# Tuning a minibinder against an ArsR family regulator

The target is an ArsR family transcriptional regulator from Halorubrum.

Target sequence: MSINNTPETRAFLSVLEAMDGPATMADIRKRTSLNEDKRHYQFKKLEKAGIINVEYKEWGGTSTAPMKEAQLTESGEELLESGFLDEETSEFERANVDIVELAEEVRTYNEFLKNSVYEDVKTLTKRVADLEEQITK

Starting binder sequence: SEKERKRIMRLAKRLARLLQGDLKDPSIIIKILLTMRRIARKVIRMYKKGEILTQEQMDIVMELFDRFLN

In silico complex, binder last:
Amino acid sequence: MSINNTPETRAFLSVLEAMDGPATMADIRKRTSLNEDKRHYQFKKLEKAGIINVEYKEWGGTSTAPMKEAQLTESGEELLESGFLDEETSEFERANVDIVELAEEVRTYNEFLKNSVYEDVKTLTKRVADLEEQITK
Amino acid sequence: SEKERKRIMRLAKRLARLLQGDLKDPSIIIKILLTMRRIARKVIRMYKKGEILTQEQMDIVMELFDRFLN
Repeated sequence: MSINNTPETRAFLSVLEAMDGPATMADIRKRTSLNEDKRHYQFKKLEKAGIINVEYKEWGGTSTAPMKEAQLTESGEELLESGFLDEETSEFERANVDIVELAEEVRTYNEFLKNSVYEDVKTLTKRVADLEEQITK
Repeated sequence: SEKERKRIMRLAKRLARLLQGDLKDPSIIIKILLTMRRIARKVIRMYKKGEILTQEQMDIVMELFDRFLN
């Protein structure tokens, strides 16, 4: 399960991560600067390495072949969770990242998680526990 | 969904590993912040669909965020 961490591979996988689901050849074309040959190469390489599954959709791929669709495998998800895309972050994104703005965004998200989401989780958990007590007589 | 919860908890494991790194290293700080943003966006997206993490999972996520932000 070893693949080279190249800018082209990161660009391809970034689309899958961002969509949080399957991506067609058209999705990859729209969201990256990869040309047709590079897109086909990445589909082949990543499928061979077990990082993606490739399906063919009759719908949308009518000219000479059905349109390809990629979906991360379990191994592919583990690869991304290990920080594969962070390699692009260490050079270009450090140069292009406004760290103050990113930190403020993260703090804003944290406040929402704490004050709304977490409170709802606590409330729902208590209601389930109360209901379980009521039926266990 | 269960798949989304697993993805979030894998990112939480990555965050936990990053927090053990050298927190004076700017590249590690950036990776931490990006990972936290990714976790938060996924949790909030689920929440807006009416789906939540379990109490145990949410406890883990919030503890990790508190460790870095406080």

All structures and binding effects here are model predictions, and experiments might tell a different story.

1. Y47I is predicted to bind far more weakly than the starting design, which remains the incumbent, the best design so far. In binder helix 2, Tyr47 lies against the target's Phe112, Val117 and Asp120 and hydrogen bonds to that aspartate. Isoleucine keeps only the Val117 contact, and the binder's nearby Ile44 loses touch with target Leu113. The site appears to reward tyrosine's combination of a broad ring and a polar tip.

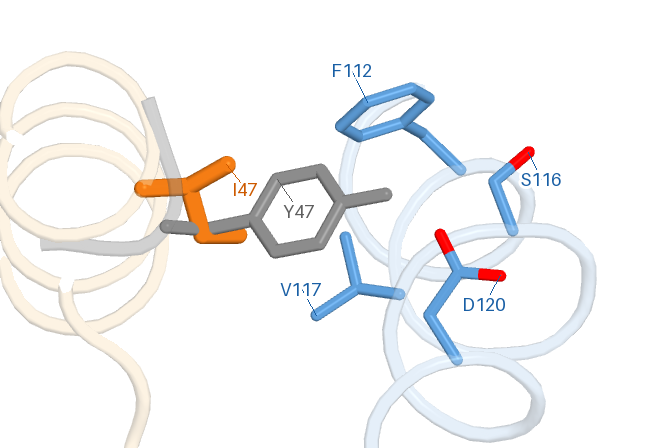
Y47I beside target Phe112, Val117 and Asp120, with the old side chain in gray, the new one in orange and target residues in blue. Throughout, dashed lines are the polar contacts of just the one model drawn; some don't hold up in repeat predictions, and the text doesn't count them.

2. I30Y leaves predicted binding about the same, and the incumbent stays. Ile30, in binder helix 2, rests against target Arg94, whereas the tyrosine meets target Leu102. The larger ring may simply trade one contact for another of similar worth.

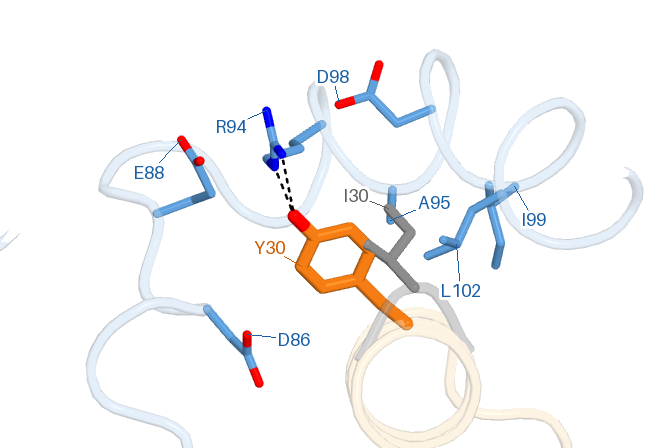
I30Y, with target residues including Arg94, Ile99 and Leu102.

3. I29S is predicted to bind about as tightly as the incumbent and is not kept. Ile29 in binder helix 2 only grazes target Ile99, and serine makes no lasting contact. There was probably little interaction here to lose.

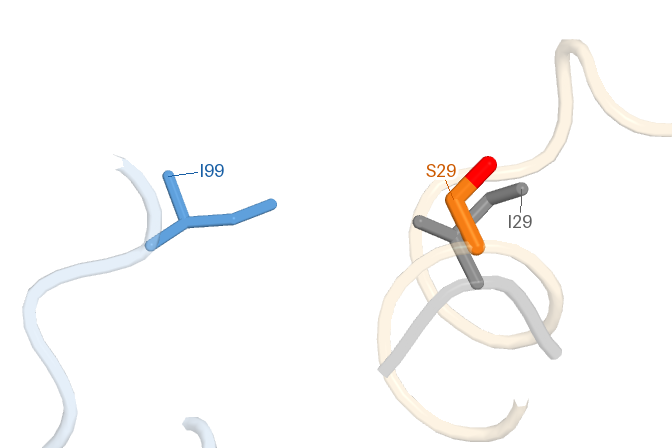
I29S near target Ile99.

4. R38K is predicted to bind more tightly and becomes the incumbent. Arg38, in binder helix 2, lies against target Glu17 and forms a salt bridge with it. Lysine keeps the positive charge but pairs with the target's Asp20 and Glu77 instead. Binder helix 1 also gains interactions, including a salt bridge from Arg7 to target Glu81 and a hydrogen bond from Arg17 to the Glu81 backbone. The shorter side chain may fit this acidic patch better and let its neighbors settle.

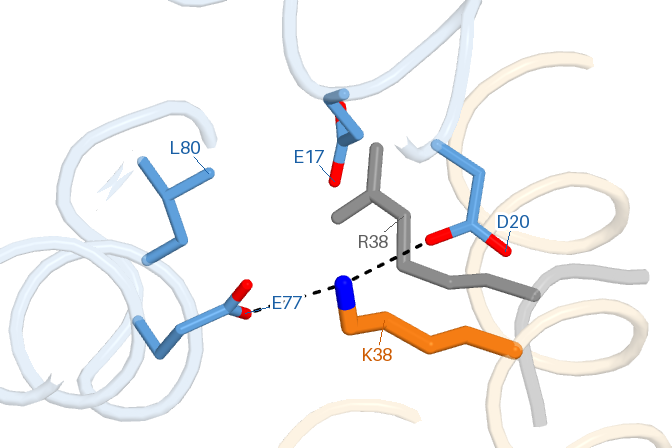
R38K among target Glu17, Asp20, Glu77 and Leu80.

5. K3Y, made on the new incumbent, is predicted to bind more weakly and is dropped. Lys3, near the start of binder helix 1, forms a salt bridge with target Glu74, while tyrosine finds no stable partner. The binder's Arg7 also switches from target Glu74 to Glu77, and its Arg10 loses a salt bridge to target Glu81. The lysine's charge seems to help hold this end of the helix in place.

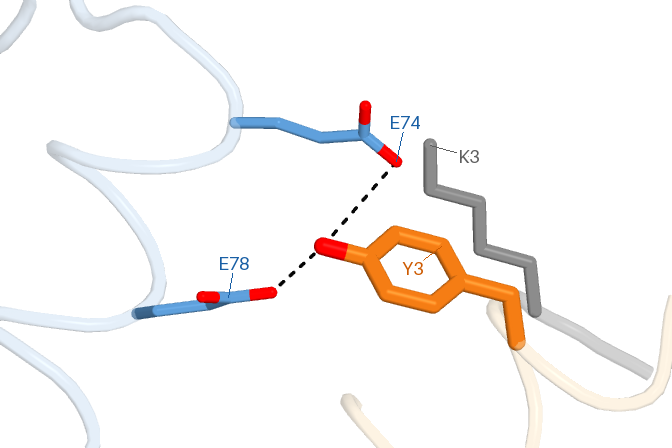
K3Y with target Glu74 and Glu78.

6. With Q55E, predicted binding is essentially unchanged, so the incumbent stands. Gln55 in binder helix 3 touches the target's Val121, Lys122 and Thr125 and hydrogen bonds to the threonine. Glutamate, similar in shape, stays against Val121 and Thr125 but gives up the hydrogen bond and the Lys122 contact, forming no salt bridge in return. The retained packing may matter more here than the polar details.

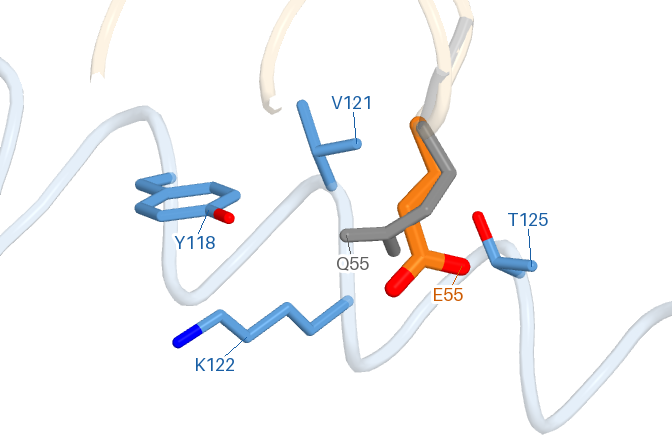
Q55E alongside target Val121, Lys122 and Thr125.

7. The M58I variant is predicted to bind about as tightly as the incumbent and is set aside. Met58, in binder helix 3, reaches across the target's Leu113, Val117, Tyr118 and Val121. The shorter, branched isoleucine reaches only Tyr118 and Val121. Nearby, binder Tyr47 gains contact with target Ser116, while binder Asp59 stops leaning on target Tyr118. This hydrophobic patch apparently tolerates some repacking.

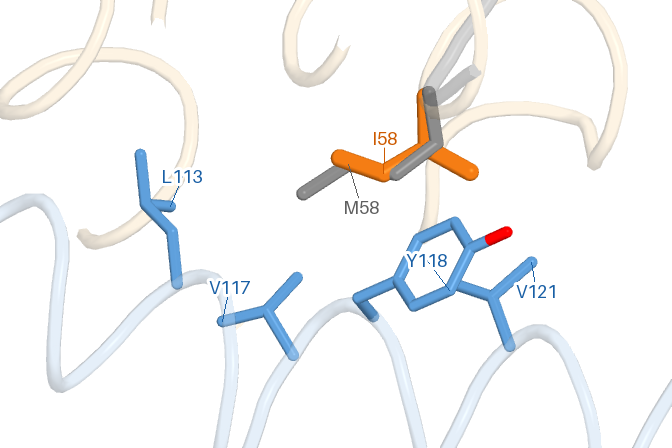
M58I facing target Leu113, Val117, Tyr118 and Val121.

8. L18G is predicted to bind more weakly, so leucine stays. Leu18 in binder helix 1 sits against target Asp86, a contact that glycine does not keep. Further along the helix, the binder's Arg7 loses salt bridges to target Glu74 and Glu81, and its Arg10 also parts from Glu81. Glycine tends to destabilize helices, so the cost could reflect a looser helix as well as the missing side chain.

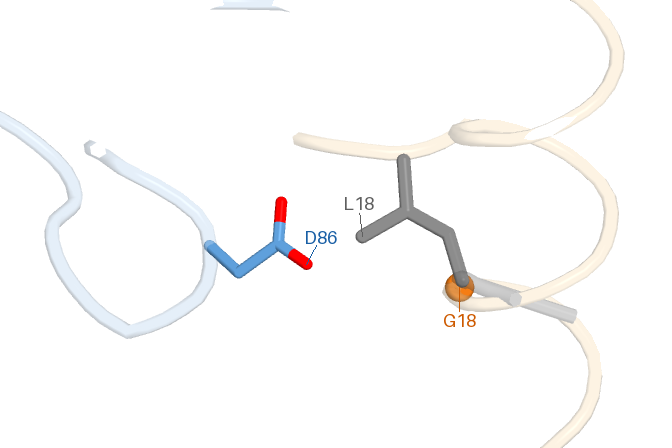
L18G next to target Asp86.

9. The charge reversal K31E is predicted to bind more weakly and is discarded. Lys31, in binder helix 2, lies along the target's Leu85 and Asp86. Glutamate instead forms a salt bridge with target Arg94, and the binder shifts its position on the target. Binder Lys13 picks up target Glu81, but binder Lys3 and Arg7 lose their salt bridges to target Glu74, and Arg7 also lets go of Glu81. The new ion pairs seem not to repay the disruption.

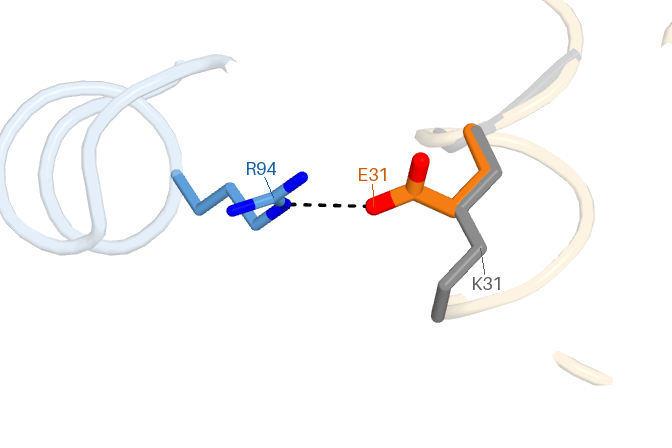
K31E and target Arg94, with the old binder laid onto the new pose.

10. R14W gives a variant predicted to bind more weakly, leaving the incumbent in place. From binder helix 1, Arg14 forms salt bridges with the target's Glu17 and Asp86 and also rests against its Glu81. Tryptophan holds no steady contact despite its size. A neutral, bulky ring is probably a poor substitute for a flexible cation among these carboxylates.

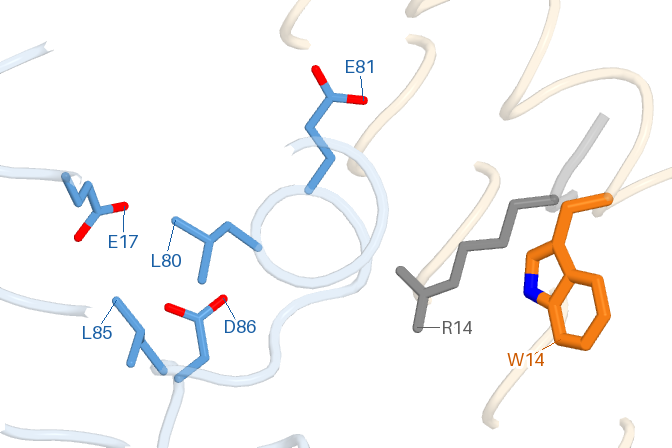
R14W, with target residues including Glu17, Glu81 and Asp86.

11. R17E is predicted to bind more weakly and is not carried forward. Arg17 in binder helix 1 hydrogen bonds to the backbone of target Glu81 and Ser82. Glutamate cannot donate such bonds and makes no lasting contact, and the binder's Arg14 and Leu18 lose their packing against target Asp86. Repulsion from the acidic surface may add to the loss.

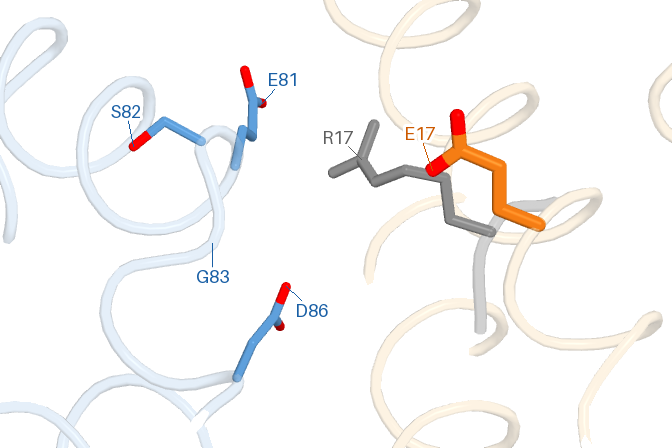
R17E near target Glu81, Ser82, Gly83 and Asp86.

12. With S27F, the design is predicted to bind more tightly, and the mutation joins R38K in the incumbent. In the previous incumbent, Ser27, early in binder helix 2, has no stable target contact. Phenylalanine reaches Thr89 in a target loop. The added surface plausibly outweighs a contact lost elsewhere, between binder Ile52 and target Leu124.

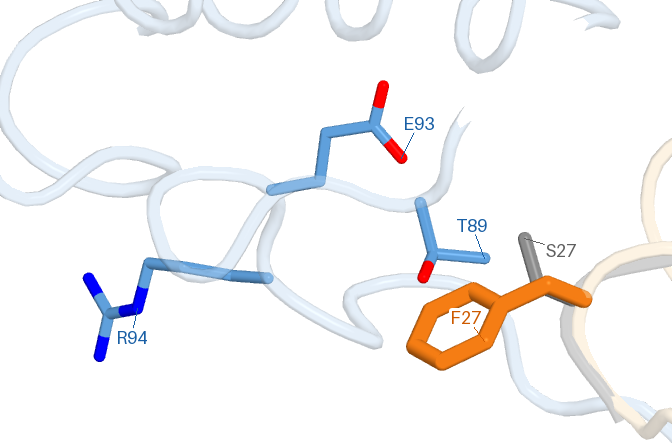
S27F with target Thr89, Glu93 and Arg94.

13. D66W is predicted to bind more tightly, making S27F+R38K+D66W the incumbent. Neither aspartate nor tryptophan at this position in binder helix 3 makes steady contact with the target, so direct contacts do not explain the gain. The binder's Phe27 does add contacts with the target loop at Asp86 and Glu88, which suggests an indirect effect.

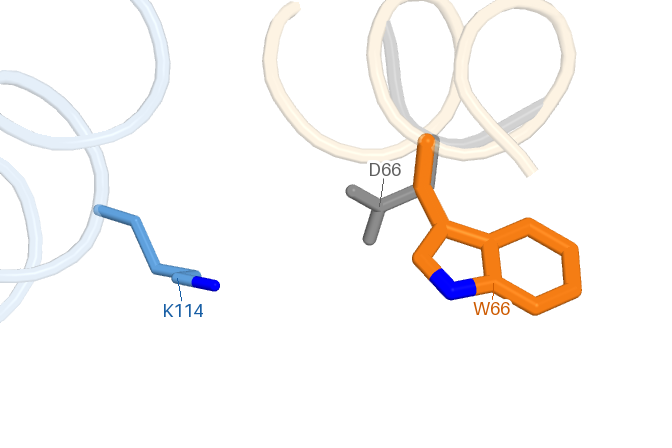
D66W and target Lys114.

14. I28A is predicted to bind more weakly than that incumbent and is dropped. Ile28 in binder helix 2 only brushes target Asp86, and alanine loses even that. Its binder neighbor Phe27 also comes away from Asp86. The isoleucine may therefore matter mainly by supporting the local structure that presents the ring to the loop.

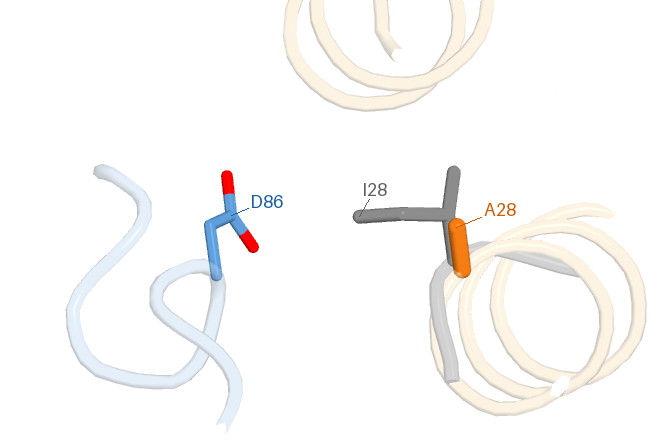
I28A beside target Asp86.

15. The R37V variant is predicted to bind far more weakly, so arginine stays. Arg37, in the middle of binder helix 2, hydrogen bonds to the backbone of target Ala18, forms a salt bridge with target Glu105, and lies along the target's Leu102 and Tyr109. It thus links parts of the target that are far apart in sequence. Valine merely skims the target helix from Leu102 to Tyr109, and likely lacks both the reach and the polar end that this site calls for.

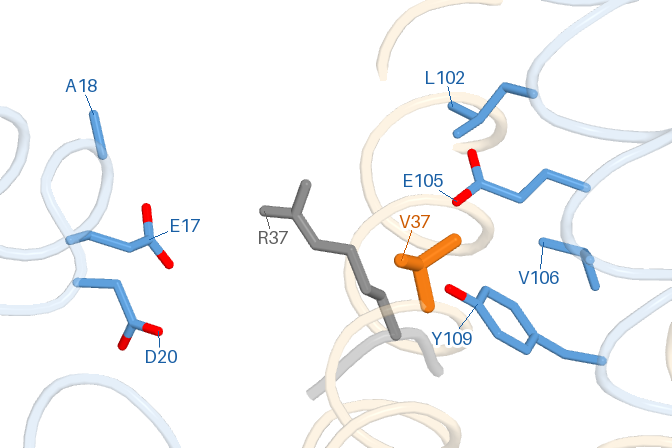
R37V, with target residues including Ala18, Leu102, Glu105 and Tyr109.

16. R10K is predicted to bind more weakly, and the incumbent holds. Arg10 in binder helix 1 forms salt bridges with the target's Glu78 and Glu81, while lysine makes only glancing contact with them. The charge is unchanged, so arginine's longer reach and broader hydrogen-bonding group probably make the difference. The same swap helped at binder position 38, which suggests that local geometry decides between these residues.

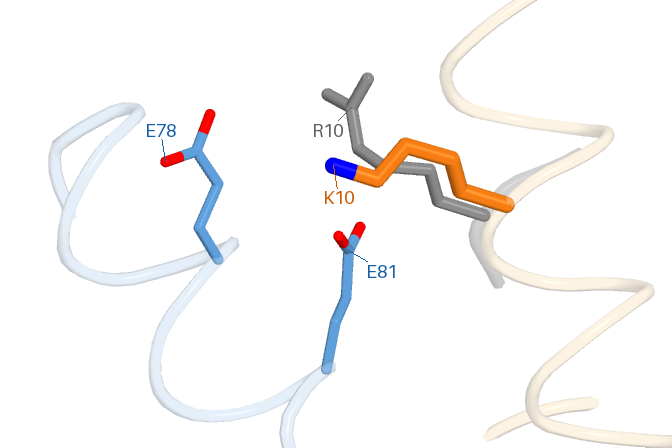
R10K facing target Glu78 and Glu81.

The best design overall is S27F+R38K+D66W, which is predicted to bind far more tightly than the starting design and has a confidently modelled interface.

Final binder sequence: SEKERKRIMRLAKRLARLLQGDLKDPFIIIKILLTMRKIARKVIRMYKKGEILTQEQMDIVMELFWRFLN

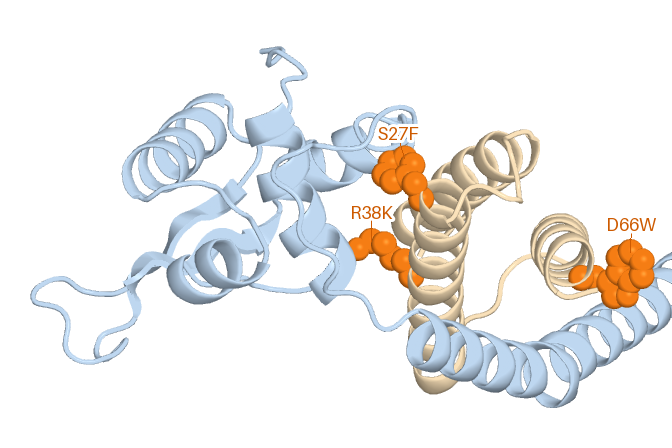
The whole final complex, with the target in pale blue, the binder in pale orange and the side chains changed by S27F+R38K+D66W as orange spheres.

Against this target, the predictions favor well-placed positive charges facing the acidic surface formed by its Glu17, Asp20, Glu74, Glu77, Glu78, Glu81 and Asp86. On the binder, that means lysine at positions 3, 31 and 38 and arginine at 10, 14 and 17. Along the target's helical stretch from Ile99 to Thr125, the binder's Arg37 and Tyr47 stand out, since replacing either brings the largest predicted losses. Position 37 appears to need a long, charged hydrogen-bond donor, and position 47 an aromatic ring with a polar tip. The binder's Leu33, Ile44, Met62 and Phe65 add hydrophobic contacts along that stretch, though they were not varied.

The predictions also favor phenylalanine at binder position 27 against the target loop, the hydrophobic bulk of Leu18 and Ile28, and, for less clear reasons, tryptophan at 66. Binder positions 29, 30, 55 and 58 tolerate the substitutions tried. The changes they disfavor are turning the binder's interface cations into acids or neutral rings, trimming its supporting side chains to glycine or alanine, and putting short, branched residues at 37 or 47. Even arginine and lysine are best chosen site by site.